User: The target is a bacterial stress-response A/B barrel domain-containing protein.

Target sequence: MIKHVVVIKFKKDTGKNGIDKLEKKLGALPEQIAEIIKYEFGCDVLRSERSYDFTIVSVFDSLETLSKYIIHPKHQEVAGLIKEMSDSTIVVDFES

Starting binder: GGSSEDAELAFLEEALAQYERIDDYHKRNPGKISPEDRASFNALLRKERREVAEKRAARARRS

Structure prediction before any mutation:
Amino acid sequence: MIKHVVVIKFKKDTGKNGIDKLEKKLGALPEQIAEIIKYEFGCDVLRSERSYDFTIVSVFDSLETLSKYIIHPKHQEVAGLIKEMSDSTIVVDFES
Amino acid sequence: GGSSEDAELAFLEEALAQYERIDDYHKRNPGKISPEDRASFNALLRKERREVAEKRAARARRS
């Protein structure tokens, strides 16, 4: 299985309404994209000096199903929102 | 201008780098993806390449 982990630092002007919108769109994806095995996300709660703001942890069967998720129109819509909201993103894809 | 446009370009560059690695995977495993999904991925990759090139050119004109 492939674990796809995205970590986001939001732009300083990102407000609660922007984060709520992102969470609503993310929460809808598992029903819209069959390839998603597990999908968890949320804001950082510790708020340390090295903390980012938000993470998405997702699980796919393979790189093929991850690729199908990436191309999905509903994912592309969310990726566009993340692009507009983020100051920095980092990603890890690992097999487990 | 400023850091917002640079952050957007960095996001797109990182996404493109990931897509290029997935493209390499698809080339090595041609039988593991449907032709329809492969075509859709190729279209996304071409779009991302174009968008990154356009934003890099725009940044160069600002400097």
């Amino acid at each position: 299985m492939i674990k796809h982990v995205v970590v986001i630092k939001f732009k300083k002007d990102t407000g609660k309404n922007g984060i709520d919108k992102l969470e609503k769109k993310l929460g809808a994806l598992p029903e819209q994209i069959a390839e998603i095995i597990k999908y968890e996300f949320g804001c950082d709660v510790l708020r340390s000096e090295r903390s980012y703001d938000f993470t998405i942890v997702s699980v796919f069967d393979s790189l093929e199903t991850l690729s199908k998720y990436i191309i999905h129109p509903k994912h592309q819509e969310v990726a566009g929102l993340i692009k507009e909201m983020s100051d920095s993103t980092i990603v890890v894809d690992f097999e487990s | 201008g400023g850091s917002s446009e640079d952050a957007e370009l960095a996001f797109l560059e990182e996404a493109l780098a990931q897509y290029e690695r997935i493209d390499d995977y698809h080339k090595r495993n041609p039988g593991k993806i449907s032709p329809e999904d492969r075509a859709s991925f190729n279209a996304l990759l071409r779009k991302e390449r174009r968008e990154v090139a356009e934003k890099r050119a725009a940044r160069a004109r600002r400097s």

Expert: All structures and effects on binding described here are computed predictions, not laboratory measurements.

User: What happens with Y to L at position 25 and I to L at position 33 of the binder?

Expert: Computed binding goes down sharply. In the starting binder, Y25 rests against target L63 and E64 and hydrogen bonds to E64, while loop residue I33 only grazes target S67. Leucine cannot make that hydrogen bond, which may matter, but the variant has no reliable placement on the target to inspect. The starting design remains the current lead.

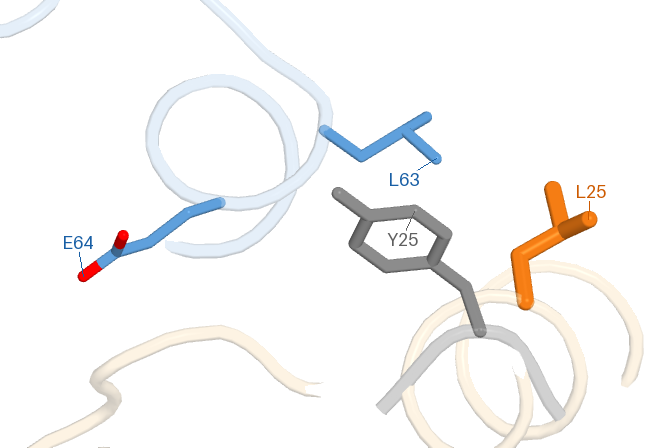
Y to L at position 25 beside target L63 and E64, with the old side chain gray, the new one orange and target residues blue. These views use one predicted model apiece and draw its polar contacts as dashes; the text follows the consensus of the predictions, so the two can differ.

User: What about E to M at position 8 and F to H at position 41?

Expert: This variant is expected to be a much weaker binder, and its bound position is uncertain. Methionine removes the charge behind a salt bridge from the first helix to target K83. In the second helix, histidine puts a polar ring where phenylalanine meets the target's hydrophobic I71. Either edit could be responsible.

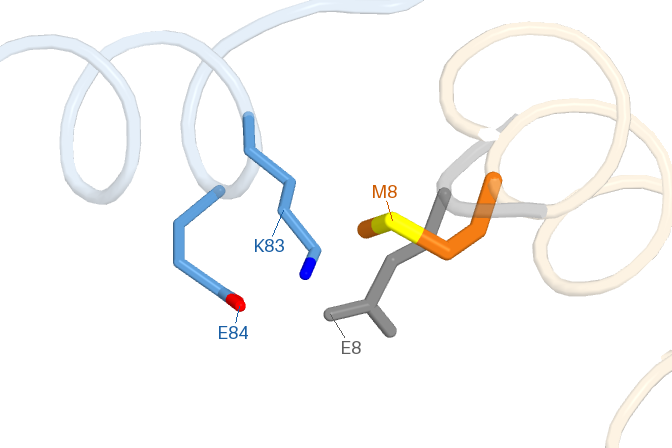
E to M at position 8, with target K83 and E84.

User: And S to D at position 4 with Y to H at position 25?

Expert: Computed binding goes up, and this becomes the current lead. Binder D4 forms a salt bridge with target K11 in place of serine's hydrogen bond. Binder H25 preserves tyrosine's contacts with target L63 and E64, including the hydrogen bond. The new charge pair may help, though the edits cannot be judged separately.

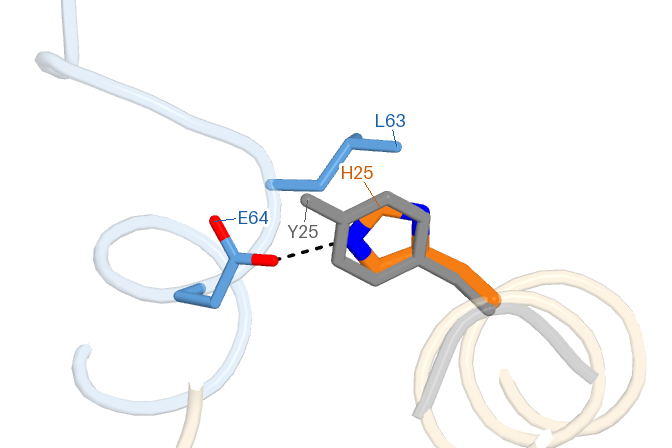
Y to H at position 25, with target L63 and E64.

User: From there, how do D to E at position 4 and L to F at position 12 fare?

Expert: They are expected to give a weaker binder. The longer acid at position 4 loses the salt bridge to target K11. Binder F12 lies against target K83 as leucine does, but binder E8 loses its salt bridge to that lysine. The missing charge pairs plausibly contribute.

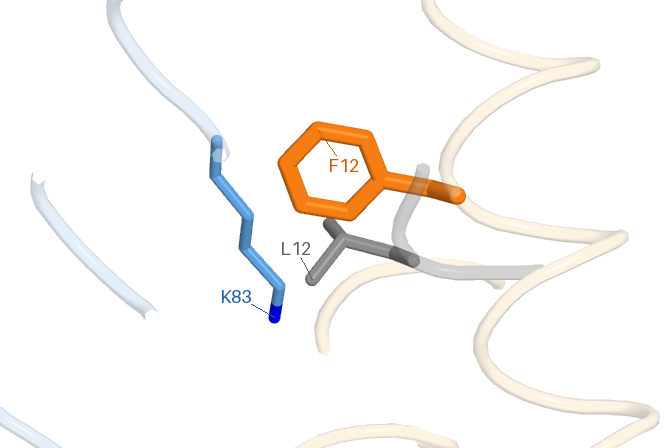
L to F at position 12, beside target K83.

User: Suppose we combine F to Q at position 11, Q to R at position 18, D to Q at position 37 and F to Y at position 41?

Expert: Computed binding goes far down, with no dependable bound arrangement. The variant gives up the ring that covers target I82, K83 and T89, as well as the acid that pairs with target K68. It also places arginine near target V91 and D93 and adds a hydroxyl to the ring beside target I71. Lost hydrophobic packing and charge pairing are likely costs.

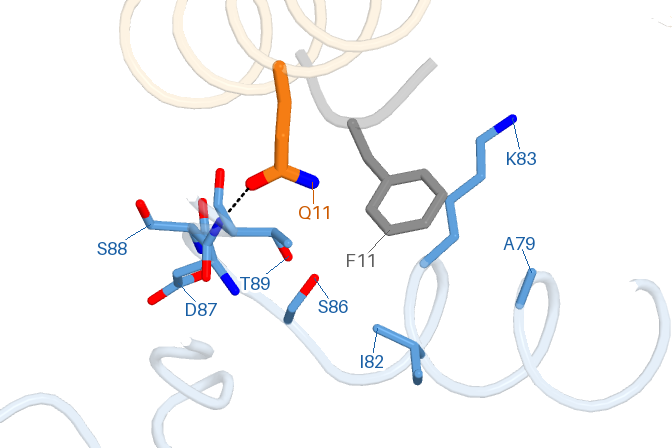
F to Q at position 11, with target residues including I82, K83 and T89.

User: What do Q to H at position 18 and I to L at position 22 do?

Expert: The result is expected to be a stronger binder and becomes the current lead. Both old side chains, on the first helix, only skim the target. Now H18 sits against target V91 and hydrogen bonds to target D93, while L22 reaches target L63. This closer fit may outweigh the salt bridges lost elsewhere, to target K11 and K83.

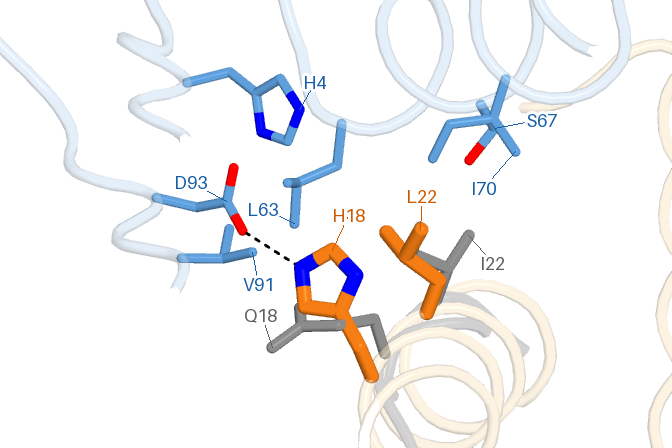
Q to H at position 18 and I to L at position 22, with target residues including L63, V91 and D93.

User: How about L to R at position 22 and H to F at position 25?

Expert: Computed binding goes down steeply, and the binder cannot be placed with confidence. Arginine brings a charge to a hydrophobic contact with target L63, and phenylalanine cannot reproduce histidine's hydrogen bond to target E64. Both are plausible mismatches.

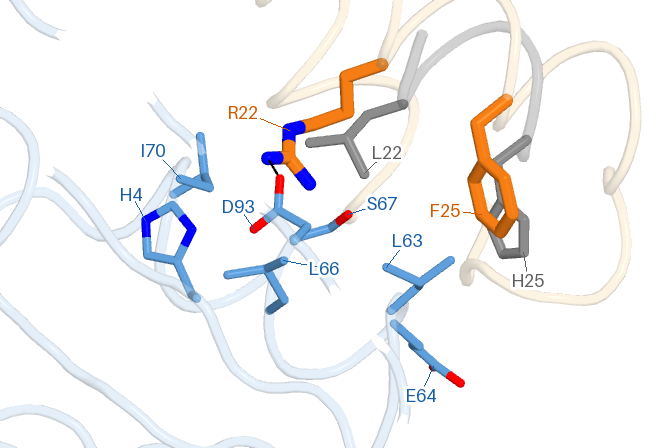
L to R at position 22 and H to F at position 25, with target residues including L63 and E64.

User: And E to D at position 8 with F to G at position 41?

Expert: A weaker binder is expected. Binder D8 gains a salt bridge to target K11 where E8 has no stable contact, but G41 leaves target I71 almost untouched. Losing the ring's packing, along with glycine's tendency to loosen helices, probably outweighs the gain.

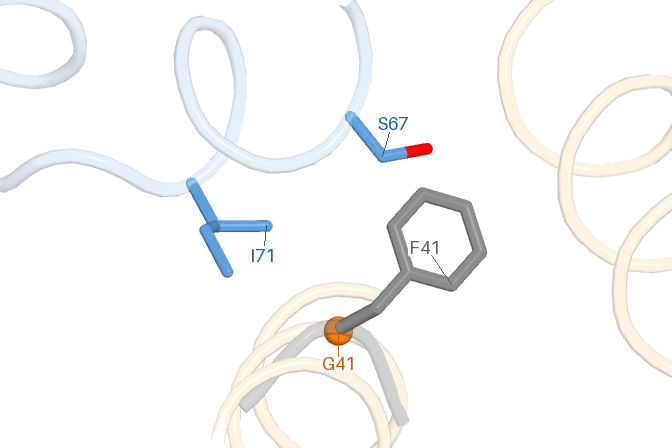
F to G at position 41, with target S67 and I71.

User: What follows from H to Y at position 18, H to Q at position 25, N to M at position 29 and K to H at position 32?

Expert: Computed binding goes down a long way. Binder Y18 retains the hydrogen bond to target D93 and also reaches target I70, while loop position 29 makes no lasting contact either way. The losses center on target E64: binder Q25 lacks histidine's hydrogen bond to it, and H32 hardly reaches it, whereas K32 lies against it. That suggests the hold on this glutamate matters.

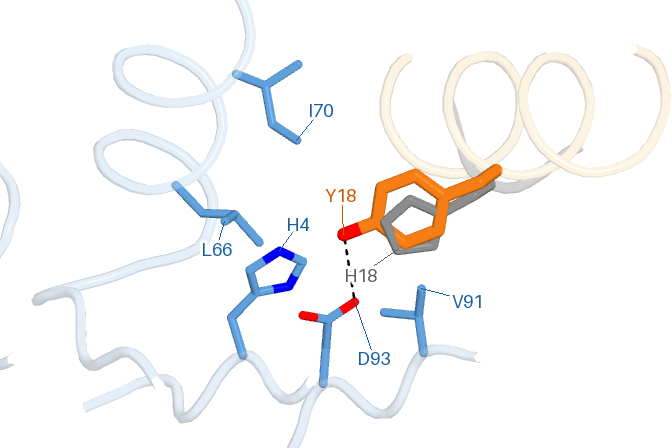
H to Y at position 18, with target residues including I70, V91 and D93.

User: What about L to Q at position 12 and I to K at position 33?

Expert: This is expected to be a far weaker binder. Position 12 trades packing against target K83 for a hydrogen bond, and position 33 stays at the fringe of the interface. Binder K55 now lies near target K83, so repulsion may contribute, though the contacts do not clearly explain so large a drop.

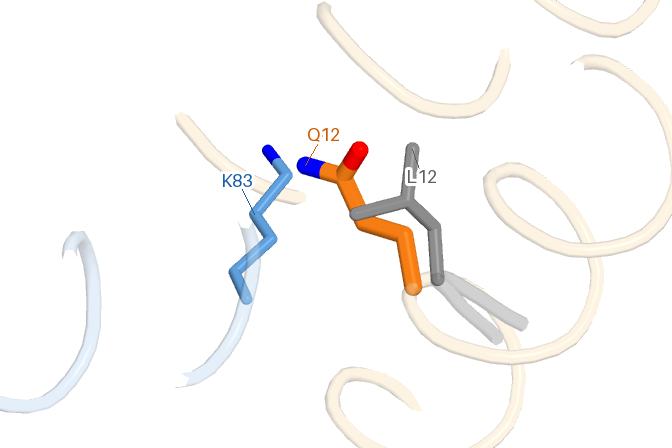
L to Q at position 12, beside target K83.

User: How do Y to R at position 19 and H to F at position 26 turn out?

Expert: Computed binding goes down. Binder R19 still touches target I70, but F26 offers only packing against target E64 and S67, where histidine hydrogen bonds to S67. Binder H18 also slips off target V91. These losses may count for more than the salt bridge that returns between binder E8 and target K83.

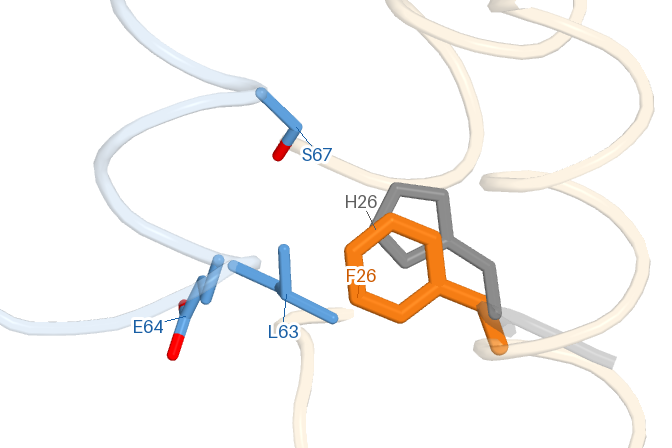
H to F at position 26, with target L63, E64 and S67.

User: And L to Y at position 12 with K to R at position 32?

Expert: Computed binding is essentially unchanged, so the current lead stays. Tyrosine leans on target K83 as leucine does, and arginine adds a salt bridge to the loop's contact with target E64. Binder L44 gains packing on target I70 and I71, yet the extra contacts bring no net predicted benefit.

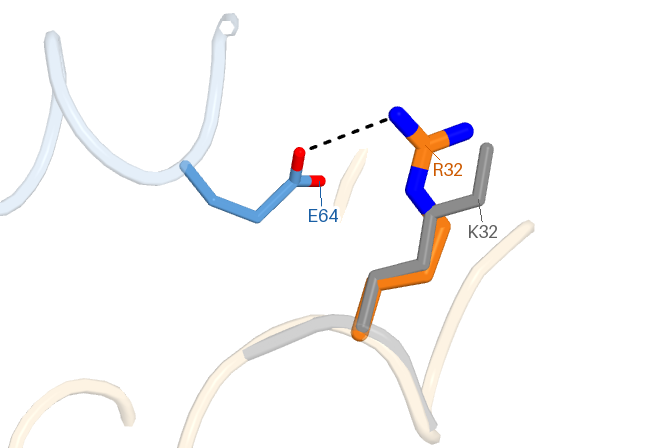
K to R at position 32, beside target E64.

User: What happens with K to Y at position 32 and F to Y at position 41?

Expert: The variant is expected to be a weaker binder. Its Y32 loses most of lysine's contact with target E64, and the complementary charge too. Its Y41 still meets target I71, although the added hydroxyl may suit that hydrophobic spot less well.

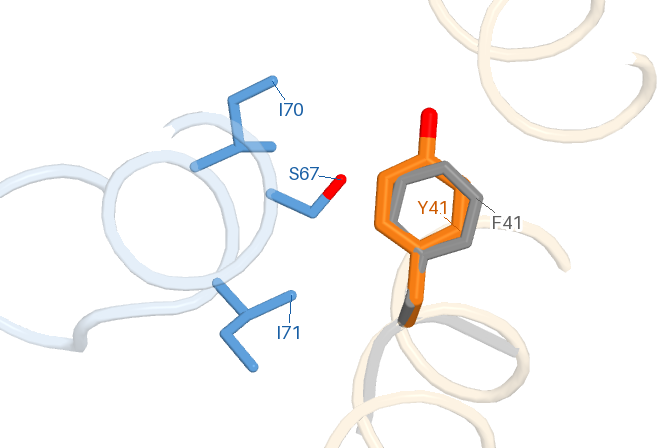
F to Y at position 41, with target S67, I70 and I71.

User: Consider E to D at position 14, H to F at position 25, N to D at position 29 and L to F at position 44. What changes?

Expert: Computed binding goes down. Binder F44 extends leucine's contact with target Q76 to I70 and I71, but binder D37 and S40 lose their hold on I71. Binder F25 keeps target L63 without the hydrogen bond to E64, and neither new aspartate engages the target steadily. The larger ring at 44 apparently fails to offset these losses.

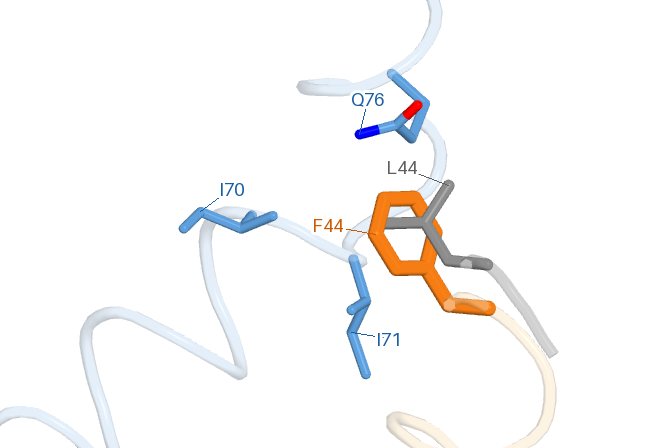
L to F at position 44, with target I70, I71 and Q76.

User: What about F to Y at position 11, E to I at position 14, L to A at position 22 and S to D at position 40?

Expert: A much weaker binder is expected. Binder Y11 hydrogen bonds to the backbone of target A79 and touches I82, but leaves the target's S86 to S88 stretch. Binder A22 no longer reaches target L63, I14 only brushes target T89, as glutamate does, and D40 sets a charge against target I71 in place of serine. Lost packing and an awkwardly placed charge may both contribute.

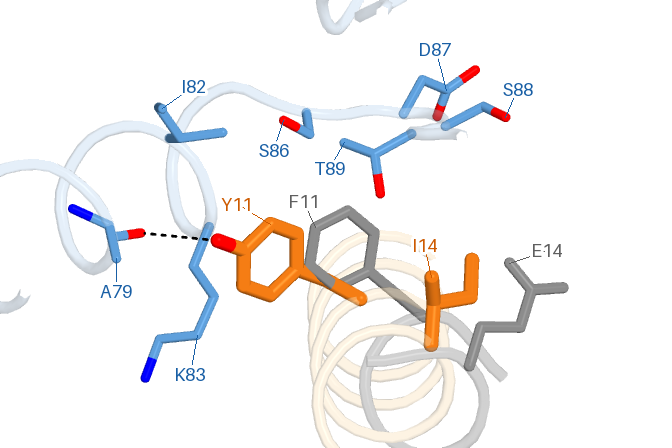
F to Y at position 11 and E to I at position 14, with target residues including A79, K83 and T89.

User: And D to S at position 4, L to D at position 12, F to L at position 41 and E to T at position 48?

Expert: Computed binding goes up, making this the current lead. Binder S4 hydrogen bonds to target K11, with which D4 has lost contact. Binder D12 replaces packing against target K83 with a salt bridge, L41 keeps the hydrophobic contact with target I71, and position 48 has no steady partner before or after. Binder Y19 also gains a hydrogen bond to target Q76, although binder L22 leaves target L63. The new polar pairs plausibly help, but no edit can be credited alone.

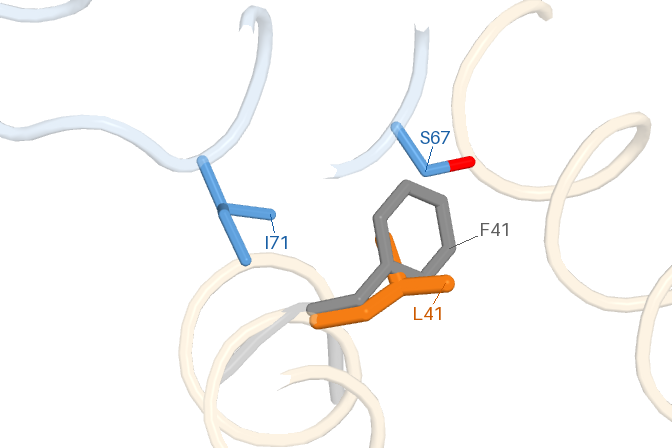
F to L at position 41, with target S67 and I71.

User: Which design comes out best overall?

Expert: That variant does, and it is expected to be a far stronger binder than the start. It carries D12, H18, L22, H25, L41 and T48, with position 4 back to serine.

Final sequence: GGSSEDAELAFDEEALAHYERLDDHHKRNPGKISPEDRASLNALLRKTRREVAEKRAARARRS

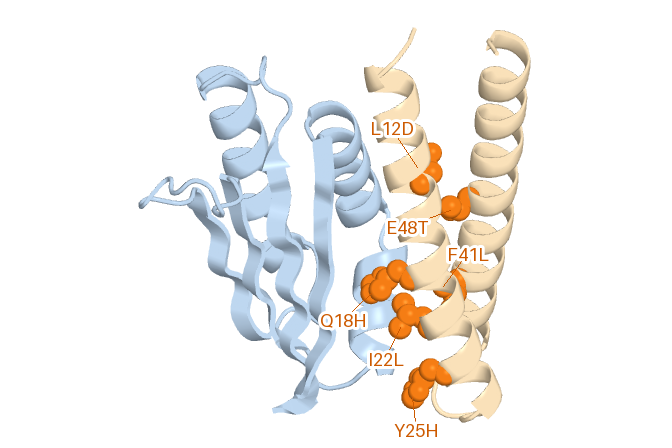
The final complex, with the target pale blue, the binder pale orange and side chains that differ from the start as orange spheres.

User: So what does this target want from a binder?

Expert: The predictions favor hydrophobic packing bordered by matched polar groups, though every variant combines edits, so single-position preferences are inferences. For packing, they favor phenylalanine at binder position 11 against target I82, K83 and T89, tyrosine at 19 against target I70, leucine at 22, and nonpolar side chains such as leucine at 41 and 44 around target I71.

Among polar contacts, they favor binder histidines at 18, 25 and 26, hydrogen bonding to target D93, E64 and S67 respectively. Acids at 12 and 37 complement target K83 and K68, a small polar residue at 4 can reach target K11, and lysine or arginine at 32 suits target E64.

The predictions argue against giving up the hydrogen bond at binder position 25 or 26, putting glycine or a polar ring at 41, making 11 more polar, and charging or shrinking 22. An added contact is not enough by itself, since several variants gain one while computed binding goes down.